Client: The target is a heme-binding protein from Clostridium, and the starting design is an antibody Fv, with each chain numbered sequentially from its first residue.
Target: MIDLNENKYLNLKIATHVIEAVQQIANNYGTPVVIAIANEWGTPIAIHFMDEALPASFDIALNKAYTSATVRLSTEEIRELSRDGGELFGINNSNNNKIVSFPGGFTLKINEKVVGGVGVSGGTAKYDNELAFLAKEIYGEVIKWMITQN
Starting design: VH: QVQLVQSGAEVKKPGSSVKVSCKASGGTLSNSVVSWVRQAPGQGLEWMGGINVILGTANYAQKFQGRVTITADESTSTAYMELSSLRSEDTAVYYCARAEIYSGFLFFPAWTRMDIWGQGTTVTVSS VL: QSALTQPASVSASPGQSITISCTGTSSNELLYVFLSWYQQHPGKAPKLLIFDVNKRPSGVSHRFSGSKSGNTASLTISGLQAEDEADYYCSSLESIRSAVFGTGTKVTVL

Computed backbone of the complex, before any changes:
């Protein structure tokens, strides 16, 4: 049972449930990843480093969650805006190089308000992005469940 | 040993509605999802929608959005499917099916893991 | 309009092995990890044979096995028997909120 009295919409219990769902999908697919969730300020809430995931993916997943939460865009949207000649060209050098401009990160939202971000790293850009998208969708269902219970 | 017992066959006129019940016997529907699946004569299986019995929330296949309503009554361990604006193409056998929700809140894989099925309810739509 | 395509029919003699394919679109193949197979004899409700690509429920013969590669899942029936003559359907998640069935495969034992 999620304890709504501690935090309404994004806390350790909720983050852990979303991460475990994504982890189960990654386990069944057979490619281990790092999965991170950050709050709206970009502070990590939880991170799971699946056994045998790429060591580099720890920071990459964290930074995807950070980027999505604080720039308030998915990291693939940021890639499109940061191409050569684009409005956000060079953004990956901002914030002490923490901004990630390639797929695998999504915002977590309630009624169009960004409350955090999720990041996934460990496979191809497509695979990571699909897992992160599923994480965002799963978060939406958890929120629907919480609202229905009230 | 849970069994799902569905309501009896129905003959309906075009434009009317039908409501099929699905009652758990020898157990409950708690901690379950219930799907409704239909099969027209000589045709394949078609997922219509389902309900998470714990939450009371229903999801529908896009084809049936707006015509189907799926509900559950936990106190009687019964799920219901109501299909409105019936047409001859709705003539089919309608099945309910159940899956348990695994621990850890992963309800969505249950939509494909229907391990207990009702006997089916034939709905015939003719003028 | 099914997103999961199966061959219409497959036949073989008793004792042989057959494989039934189930091919989806590439739009979200990660959800194929939750693919199931059902057996349906004429006039009866479907029976779950395989879930999560390759897992068998209690009571299902080891002659049934499942696998996948990319967006194509396969059901293999080894040691084909007369009672295996039935219709077979795959089922996968269309989204985290919905499922879809394959087009169905009639297995005939010669």
């Amino acid at each position: 049972m999620i304890d709504l009295n501690e935090n309404k919409y994004l806390n350790l219990k909720i983050a852990t449930h979303v991460i475990e769902a994504v982890q189960q999908i990654a386990n069944n697919y057979g490619t281990p990843v790092v999965i991170a969730i950050a709050n709206e300020w970009g502070t990590p809430i939880a991170i799971h480093f699946m056994d045998e995931a790429l060591p580099a993916s720890f920071d990459i997943a964290l930074n995807k969650a950070y980027t999505s939460a604080t720039v308030r865009l998915s990291t693939e949207e940021i890639r499109e805006l940061s191409r050569d000649g684009g409005e956000l060209f060079g953004i990956n050098n901002s914030n002490n190089n923490k901004i990630v401009s390639f797929p695998g990160g999504f915002t977590l939202k309630i009624n169009e308000k960004v409350v955090g971000g999720v990041g996934v790293s460990g496979g191809t850009a497509k695979y990571d992005n699909e897992l992160a998208f599923l994480a965002k969708e799963i978060y939406g269902e958890v929120i629907k469940w919480m609202i229905t219970q009230n | 040993q849970v069994q799902l017992v569905q309501s009896g066959a129905e003959v309906k006129k075009p434009g009317s509605s039908v409501k099929v019940s699905c009652k758990a016997s020898g157990g409950t529907l708690s901690n379950s999802v219930v799907s409704w699946v239909r099969q027209a004569p000589g045709q394949g299986l078609e997922w219509m929608g389902g309900i998470n019995v714990i939450l009371g929330t229903a999801n529908y296949a896009q084809k049936f959005q707006g015509r189907v309503t799926i509900t559950a009554d936990e106190s009687t361990s019964t799920a219901y499917m109501e299909l409105s604006s019936l047409r001859s193409e709705d003539t089919a056998v309608y099945y309910c099916a159940r899956a348990e929700i695994y621990s850890g809140f992963l309800f969505f894989p249950a939509w494909t893991r229907m391990d207990i099925w009702g006997q089916g309810t034939t709905v015939t739509v003719s003028s | 309009q099914s997103a999961l395509t199966q061959p219409a029919s497959v036949s073989a003699s008793p004792g042989q092995s057959i494989t039934i394919s189930c091919t989806g679109t590439s739009s979200n193949e990660l959800l194929y990890v939750f693919l199931s197979w059902y057996q349906q004899h004429p006039g009866k409700a479907p029976k779950l044979l395989i879930f999560d690509v390759n897992k068998r429920p209690s009571g299902v013969s080891h002659r049934f096995s499942g696998s996948k590669s990319g967006n194509t899942a396969s059901l293999t029936i080894s040691g084909l028997q007369a009672e295996d003559e039935a219709d077979y359907y795959c089922s996968s998640l269309e989204s985290i909120r919905s499922a879809v069935f394959g087009t169905g495969t009639k297995v005939t034992v010669l």
Structures and outcomes alike are computed: each verdict rests on how a structure prediction model scores the interface, not on a laboratory measurement. Is heavy-chain P109V a favourable change for binding the target?

Consultant: Yes, it is predicted to be favourable, and V109 joins the baseline. Position 109 lies in CDR-H3, but neither the proline nor the valine has a steady contact with the target. The one difference at the interface is nearby: heavy-chain F105, already against target H17, now also packs against target E20. The contacts don't say how the change at 109 brings that about, so any benefit looks indirect.

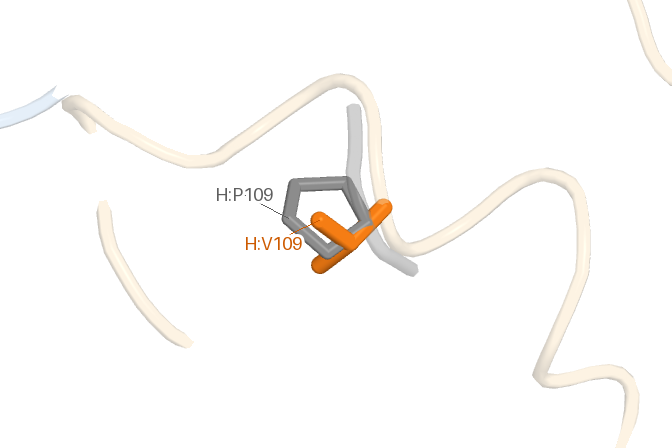
Close-up of heavy-chain P109V, with the old side chain in gray and the new one in orange; no target residue is close enough to be drawn. Here and below, any dashes link polar atoms that lie close in one sampled model; only those that persist from model to model count as bonds in the text.

Client: Pick the right word for the heavy-chain I54V variant's binding: stronger or weaker?

Consultant: Neither; it is predicted to be about equal, so I54 stays in the baseline. This CDR-H2 residue sits at the edge of the interface, where isoleucine only grazes target W145, T148 and Q149. Valine settles against W145 instead, and heavy-chain F107 picks up target V142. Both side chains are small and greasy, so swapping one for the other probably changes little.

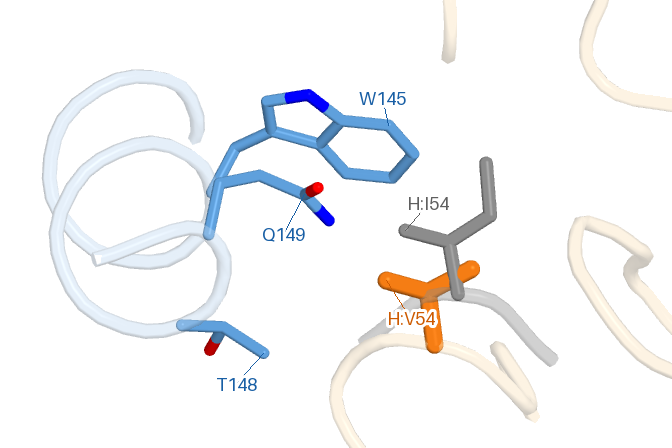
Close-up of heavy-chain I54V, with target W145, T148 and Q149.

Client: Sort light-chain R97K into one of three bins: stronger binder, weaker binder, or no change.

Consultant: No change, by prediction, and R97 is kept. In CDR-L3, the arginine forms salt bridges with target E137 and E141, though it also sits near the like-charged K144. The lysine loses both salt bridges in the model but still packs against E141, with K144 still close by. Heavy-chain F107 also gains contact with target V142. Lysine keeps the positive charge facing two acids, which may be why the loss costs so little.

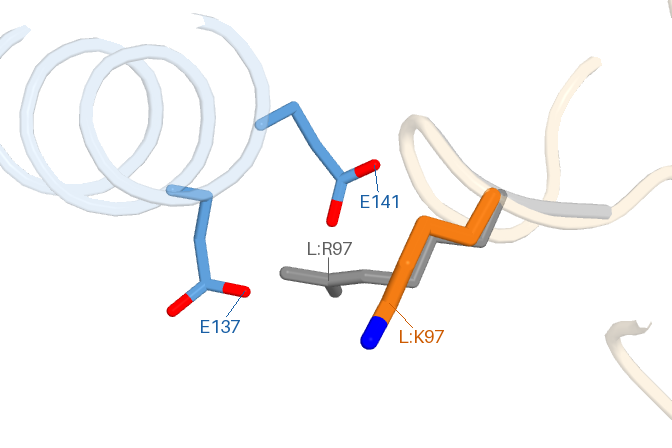
Close-up of light-chain R97K, with target E137 and E141.

Client: Is light-chain L31M favourable for binding?

Consultant: No, it is predicted to be strongly unfavourable, and L31 remains. The leucine is in CDR-L1, where it packs against target L134. With methionine, the model no longer places the antibody on the target with any confidence, so its new contacts can't be read. Methionine is also hydrophobic and of similar size, so simple chemistry doesn't account for so large a drop.

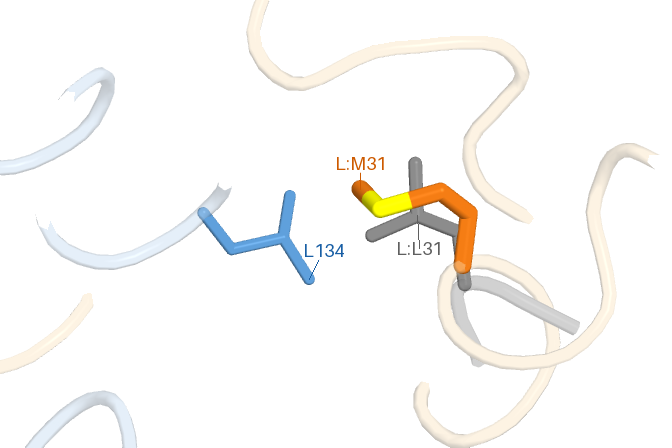
Close-up of light-chain L31M, with target L134.

Client: Light-chain E29D: stronger or weaker?

Consultant: Neither; the two are predicted to bind about equally, and the baseline keeps E29. This CDR-L1 glutamate packs against target Y29. Aspartate, one carbon shorter, makes only a light contact there, and neighbouring light-chain V33 loses its own contact with Y29. The negative charge is unchanged, and the model seems to tolerate a looser fit around this tyrosine.

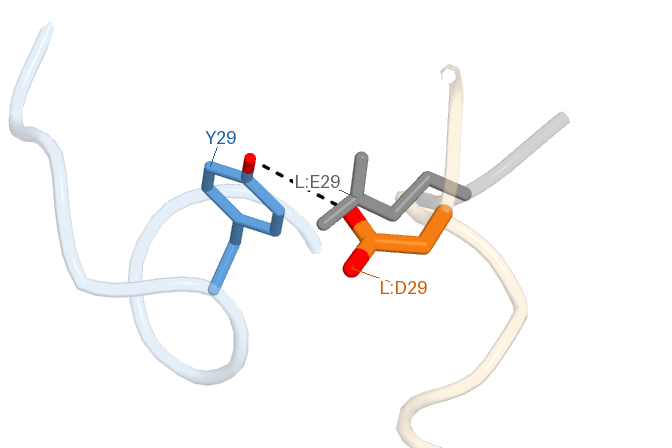
Close-up of light-chain E29D, with target Y29.

Client: Which bin for light-chain L30D: stronger binder, weaker binder, or no change?

Consultant: Weaker binder, by a wide predicted margin, so L30 stays. In the baseline this CDR-L1 leucine is well buried in contacts, touching target Y29, Y127, E130, L131 and L134. Once it is aspartate, the model has no trustworthy placement for the complex. The likely reason is charge: aspartate brings a negative group to a largely hydrophobic site that also has an acid, E130, beside it.

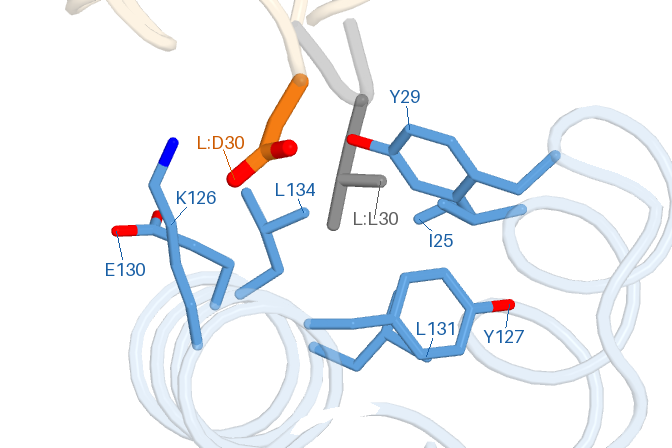
Close-up of light-chain L30D, with target I25, Y29, K126, Y127, E130, L131 and L134.

Client: Would light-chain V33P be a favourable change?

Consultant: Neutral, neither favourable nor harmful as far as the prediction goes, and V33 is retained. Valine 33, also in CDR-L1, packs against target N28 and Y29. Proline keeps N28 and gives up Y29. It is still a compact, nonpolar side chain, which may be enough here.

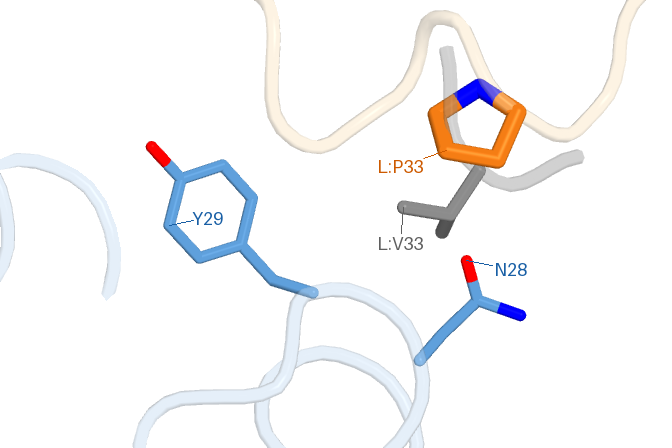
Close-up of light-chain V33P, with target N28 and Y29.

Client: Now a pair in CDR-H3, heavy-chain G104L/L106I. Is the variant's binding stronger or weaker?

Consultant: Stronger, according to the prediction, and both changes enter the baseline. Glycine 104 has no side chain to offer, but its backbone hydrogen-bonds to target H17. Leucine keeps that bond and adds packing against target W145. At 106, the leucine packs against target A21 and Q24, while the isoleucine touches them only lightly. The new hydrophobic contact with W145 is a plausible source of the gain, but the two changes came together, so neither can be given the credit.

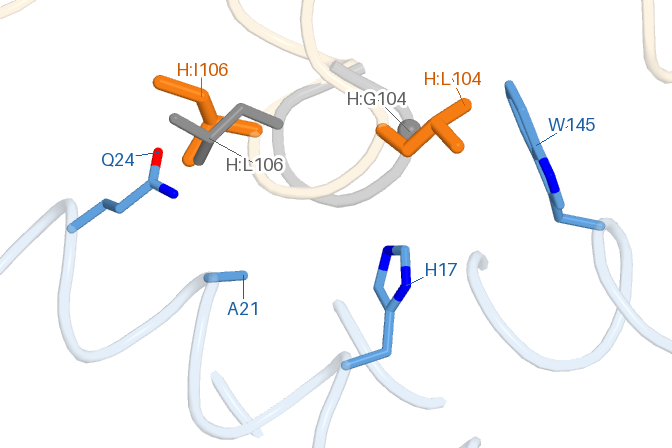
Close-up of heavy-chain G104L/L106I, with target H17, A21, Q24 and W145.

Client: Sort heavy-chain L104G/light-chain R97K: stronger binder, weaker binder, or no change?

Consultant: Weaker binder, and the predicted drop is large; L104 and R97 both stay. This variant puts glycine back at 104 while I106 remains. The glycine has no steady contact with the target: the packing on W145 goes, and so does the backbone hydrogen bond to H17. Lysine 97 keeps a salt bridge with target E141 but not the one with E137, and heavy-chain F105 loses target A21. R97K alone was predicted neutral on an earlier baseline, which points towards the loss of L104, but this pair doesn't separate the two effects.

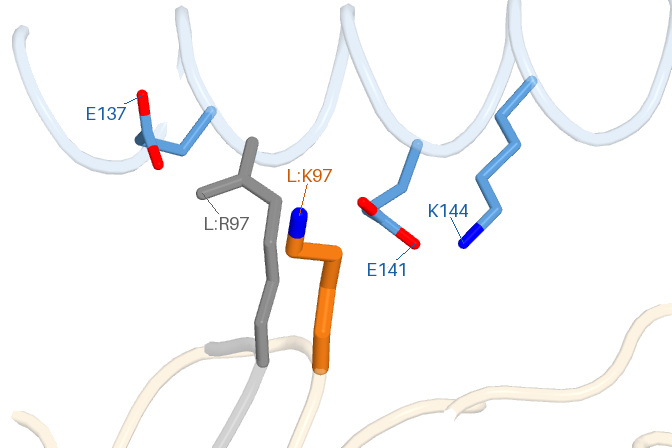
Close-up of light-chain R97K from the L104G/R97K variant, with target E137, E141 and K144.

Client: Is heavy-chain F107Y favourable?

Consultant: No, unfavourable by prediction, and F107 stays. This CDR-H3 phenylalanine packs against target E141. Tyrosine keeps that packing and adds a hydrogen bond to E141, while heavy-chain I106 now packs against target Q24. On the other side, light-chain E29 loses its contact with target Y29. That small loss hardly explains the result, so the contacts leave it open. An added hydrogen bond is no guarantee of a better predicted binder.

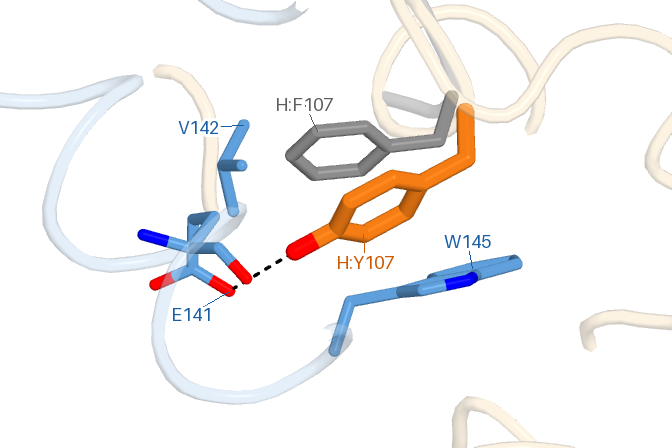
Close-up of heavy-chain F107Y, with target E141, V142 and W145.

Client: Heavy-chain F105N/F107W changes two aromatics in the same loop. Stronger or weaker?

Consultant: Neither; it is predicted to be about equal, and both phenylalanines stay in the baseline. F105 packs against target H17, E20 and A21. Asparagine hydrogen-bonds to H17 and E20 and still packs against E20 and A21. The larger tryptophan at 107 reaches beyond E141 to target I138, V142 and W145. Around them, I106 gains Q24, heavy-chain L55 loses target K144, and light-chain R97 is no longer close to K144. One change may be offsetting the other, but nothing here tests them separately.

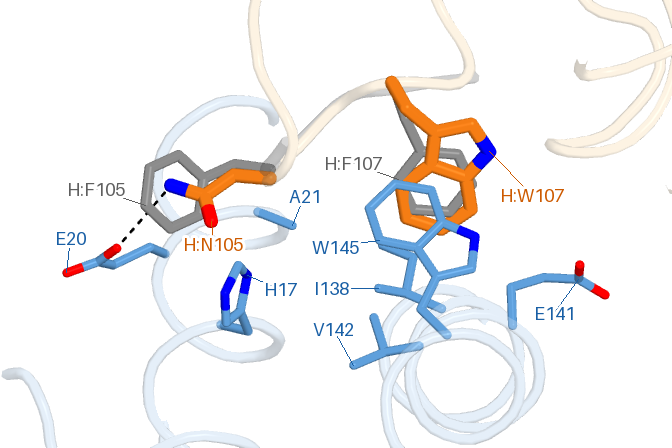
Close-up of heavy-chain F105N/F107W, with target H17, E20, A21, I138, E141, V142 and W145.

Client: Which bin suits heavy-chain F107V?

Consultant: Weaker binder, by prediction, so F107 is kept again. Valine leaves E141 and packs against target W145 instead. Heavy-chain F105 shifts too, gaining target V142 and losing A21. Valine is much smaller than phenylalanine and has no aromatic ring, so it probably fills this spot less well.

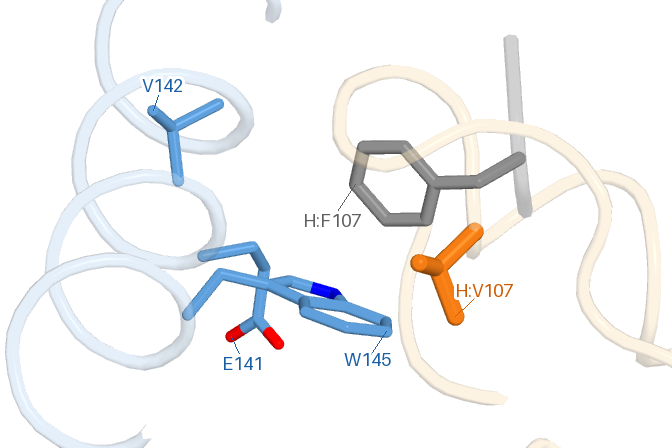
Close-up of heavy-chain F107V, with target E141, V142 and W145.

Client: Is heavy-chain F108Y a favourable change?

Consultant: No, it is predicted to be highly unfavourable, and F108 remains. Phenylalanine 108, in CDR-H3, packs against target I25 and I138. Tyrosine gains a hydrogen bond to H17 and packs against H17, A21, I138 and E141, but it loses I25. On a count of contacts it looks richer, yet the prediction falls sharply. A likely reason is that the added hydroxyl is polar, in a place where the plain ring rests between two isoleucines.

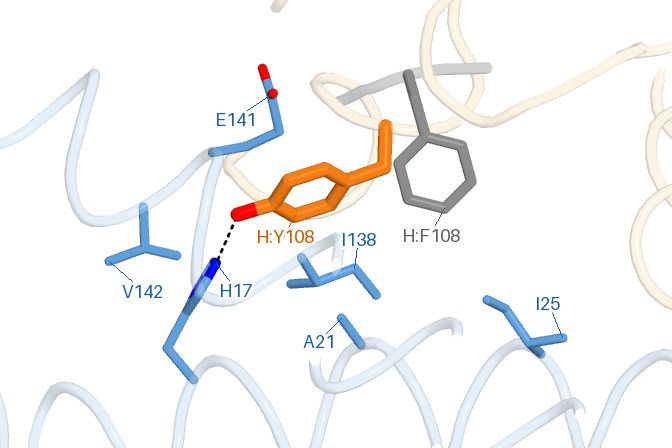
Close-up of heavy-chain F108Y, with target H17, A21, I25, I138, E141 and V142.

Client: Light-chain V33N: stronger or weaker binding?

Consultant: Weaker, the prediction says, and V33 stays. Asparagine keeps the contact with target N28 and loses the one with Y29. Proline at this position did exactly the same and was predicted neutral, so the lost Y29 contact can't be the whole story. The difference may be polarity, since asparagine is polar while valine and proline are not.

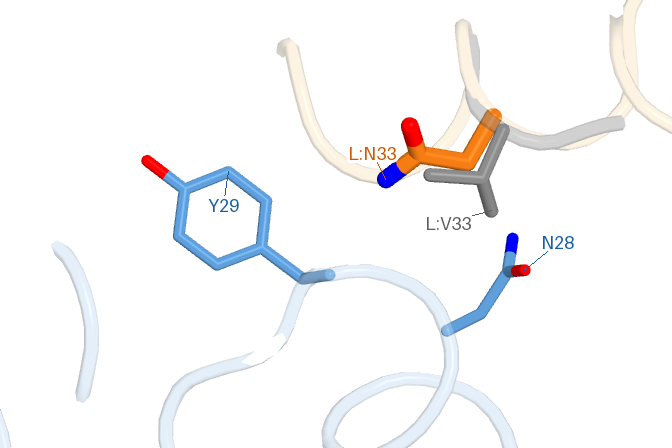
Close-up of light-chain V33N, with target N28 and Y29.

Client: Sort light-chain L30I into stronger binder, weaker binder, or no change.

Consultant: Stronger binder, as predicted, and I30 joins the baseline. Isoleucine keeps the contacts with target Y29, Y127, E130 and L131 and gives up L134. Elsewhere in CDR-L1, the backbone of light-chain S26 gains a hydrogen bond to target K126. Isoleucine is as hydrophobic as leucine and the same size, so the site keeps its character; the new bond may help, though the contacts don't prove it.

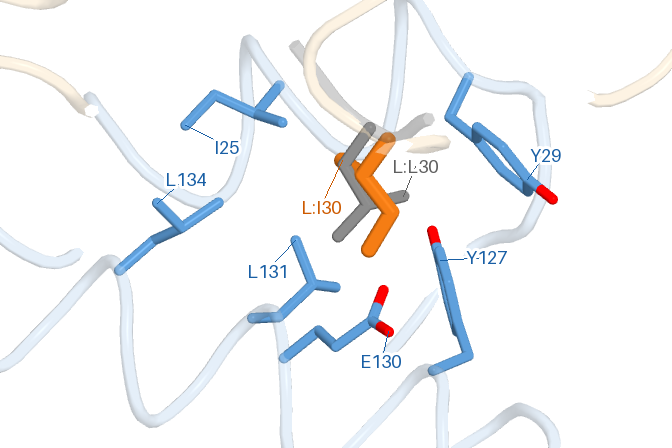
Close-up of light-chain L30I, with target I25, Y29, Y127, E130, L131 and L134.

Client: Which design is the overall best, and what does it carry?

Consultant: The baseline as it now stands, with heavy-chain G104L/L106I/P109V and light-chain L30I. It is predicted to bind far more strongly than the starting design, and the model is confident of its interface.
Final design: VH: QVQLVQSGAEVKKPGSSVKVSCKASGGTLSNSVVSWVRQAPGQGLEWMGGINVILGTANYAQKFQGRVTITADESTSTAYMELSSLRSEDTAVYYCARAEIYSLFIFFVAWTRMDIWGQGTTVTVSS VL: QSALTQPASVSASPGQSITISCTGTSSNEILYVFLSWYQQHPGKAPKLLIFDVNKRPSGVSHRFSGSKSGNTASLTISGLQAEDEADYYCSSLESIRSAVFGTGTKVTVL

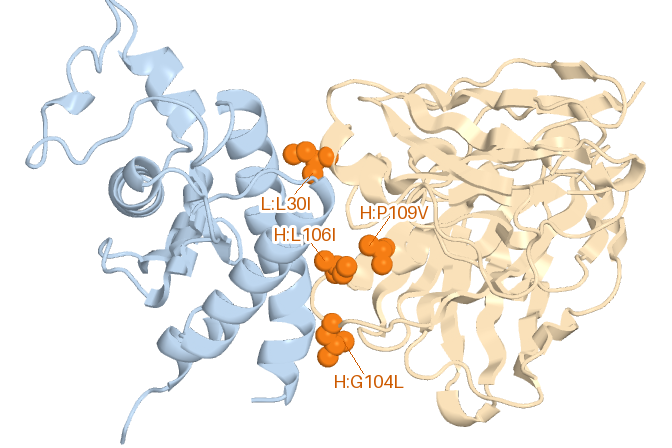
The whole final complex, with the target in pale blue, the binder in pale orange, and the side chains that differ from the start as orange spheres.

Client: So what does this target want from a binder?

Consultant: The predictions favour a mostly hydrophobic surface laid across its helices, with charge at the edge.

In CDR-L1, position 30 needs an uncharged, greasy side chain against Y29, Y127, E130 and L131: isoleucine is favoured over leucine, and aspartate is to be avoided. Keep leucine at 31, beside L134, since even methionine is predicted to be very costly. Position 33 accepts valine or proline but not asparagine. Position 29 tolerates either acid.

In CDR-H3, keep phenylalanine at 108, against I25 and I138, and don't add a hydroxyl. Phenylalanine also suits 107, where tyrosine and valine are both predicted to be weaker; tryptophan was tried only alongside F105N, so its own effect is unknown. Leucine at 104, packed on W145, looks valuable, but it was always changed together with another residue. Valine at 109 helps without touching the target.

In CDR-L3, a positive charge at 97 suits E137 and E141. Arginine is the safer choice, because lysine was neutral alone but part of a much weaker pair. Above all, don't judge a change by its contacts alone: both tyrosine variants gain a hydrogen bond, and both are predicted to bind less well.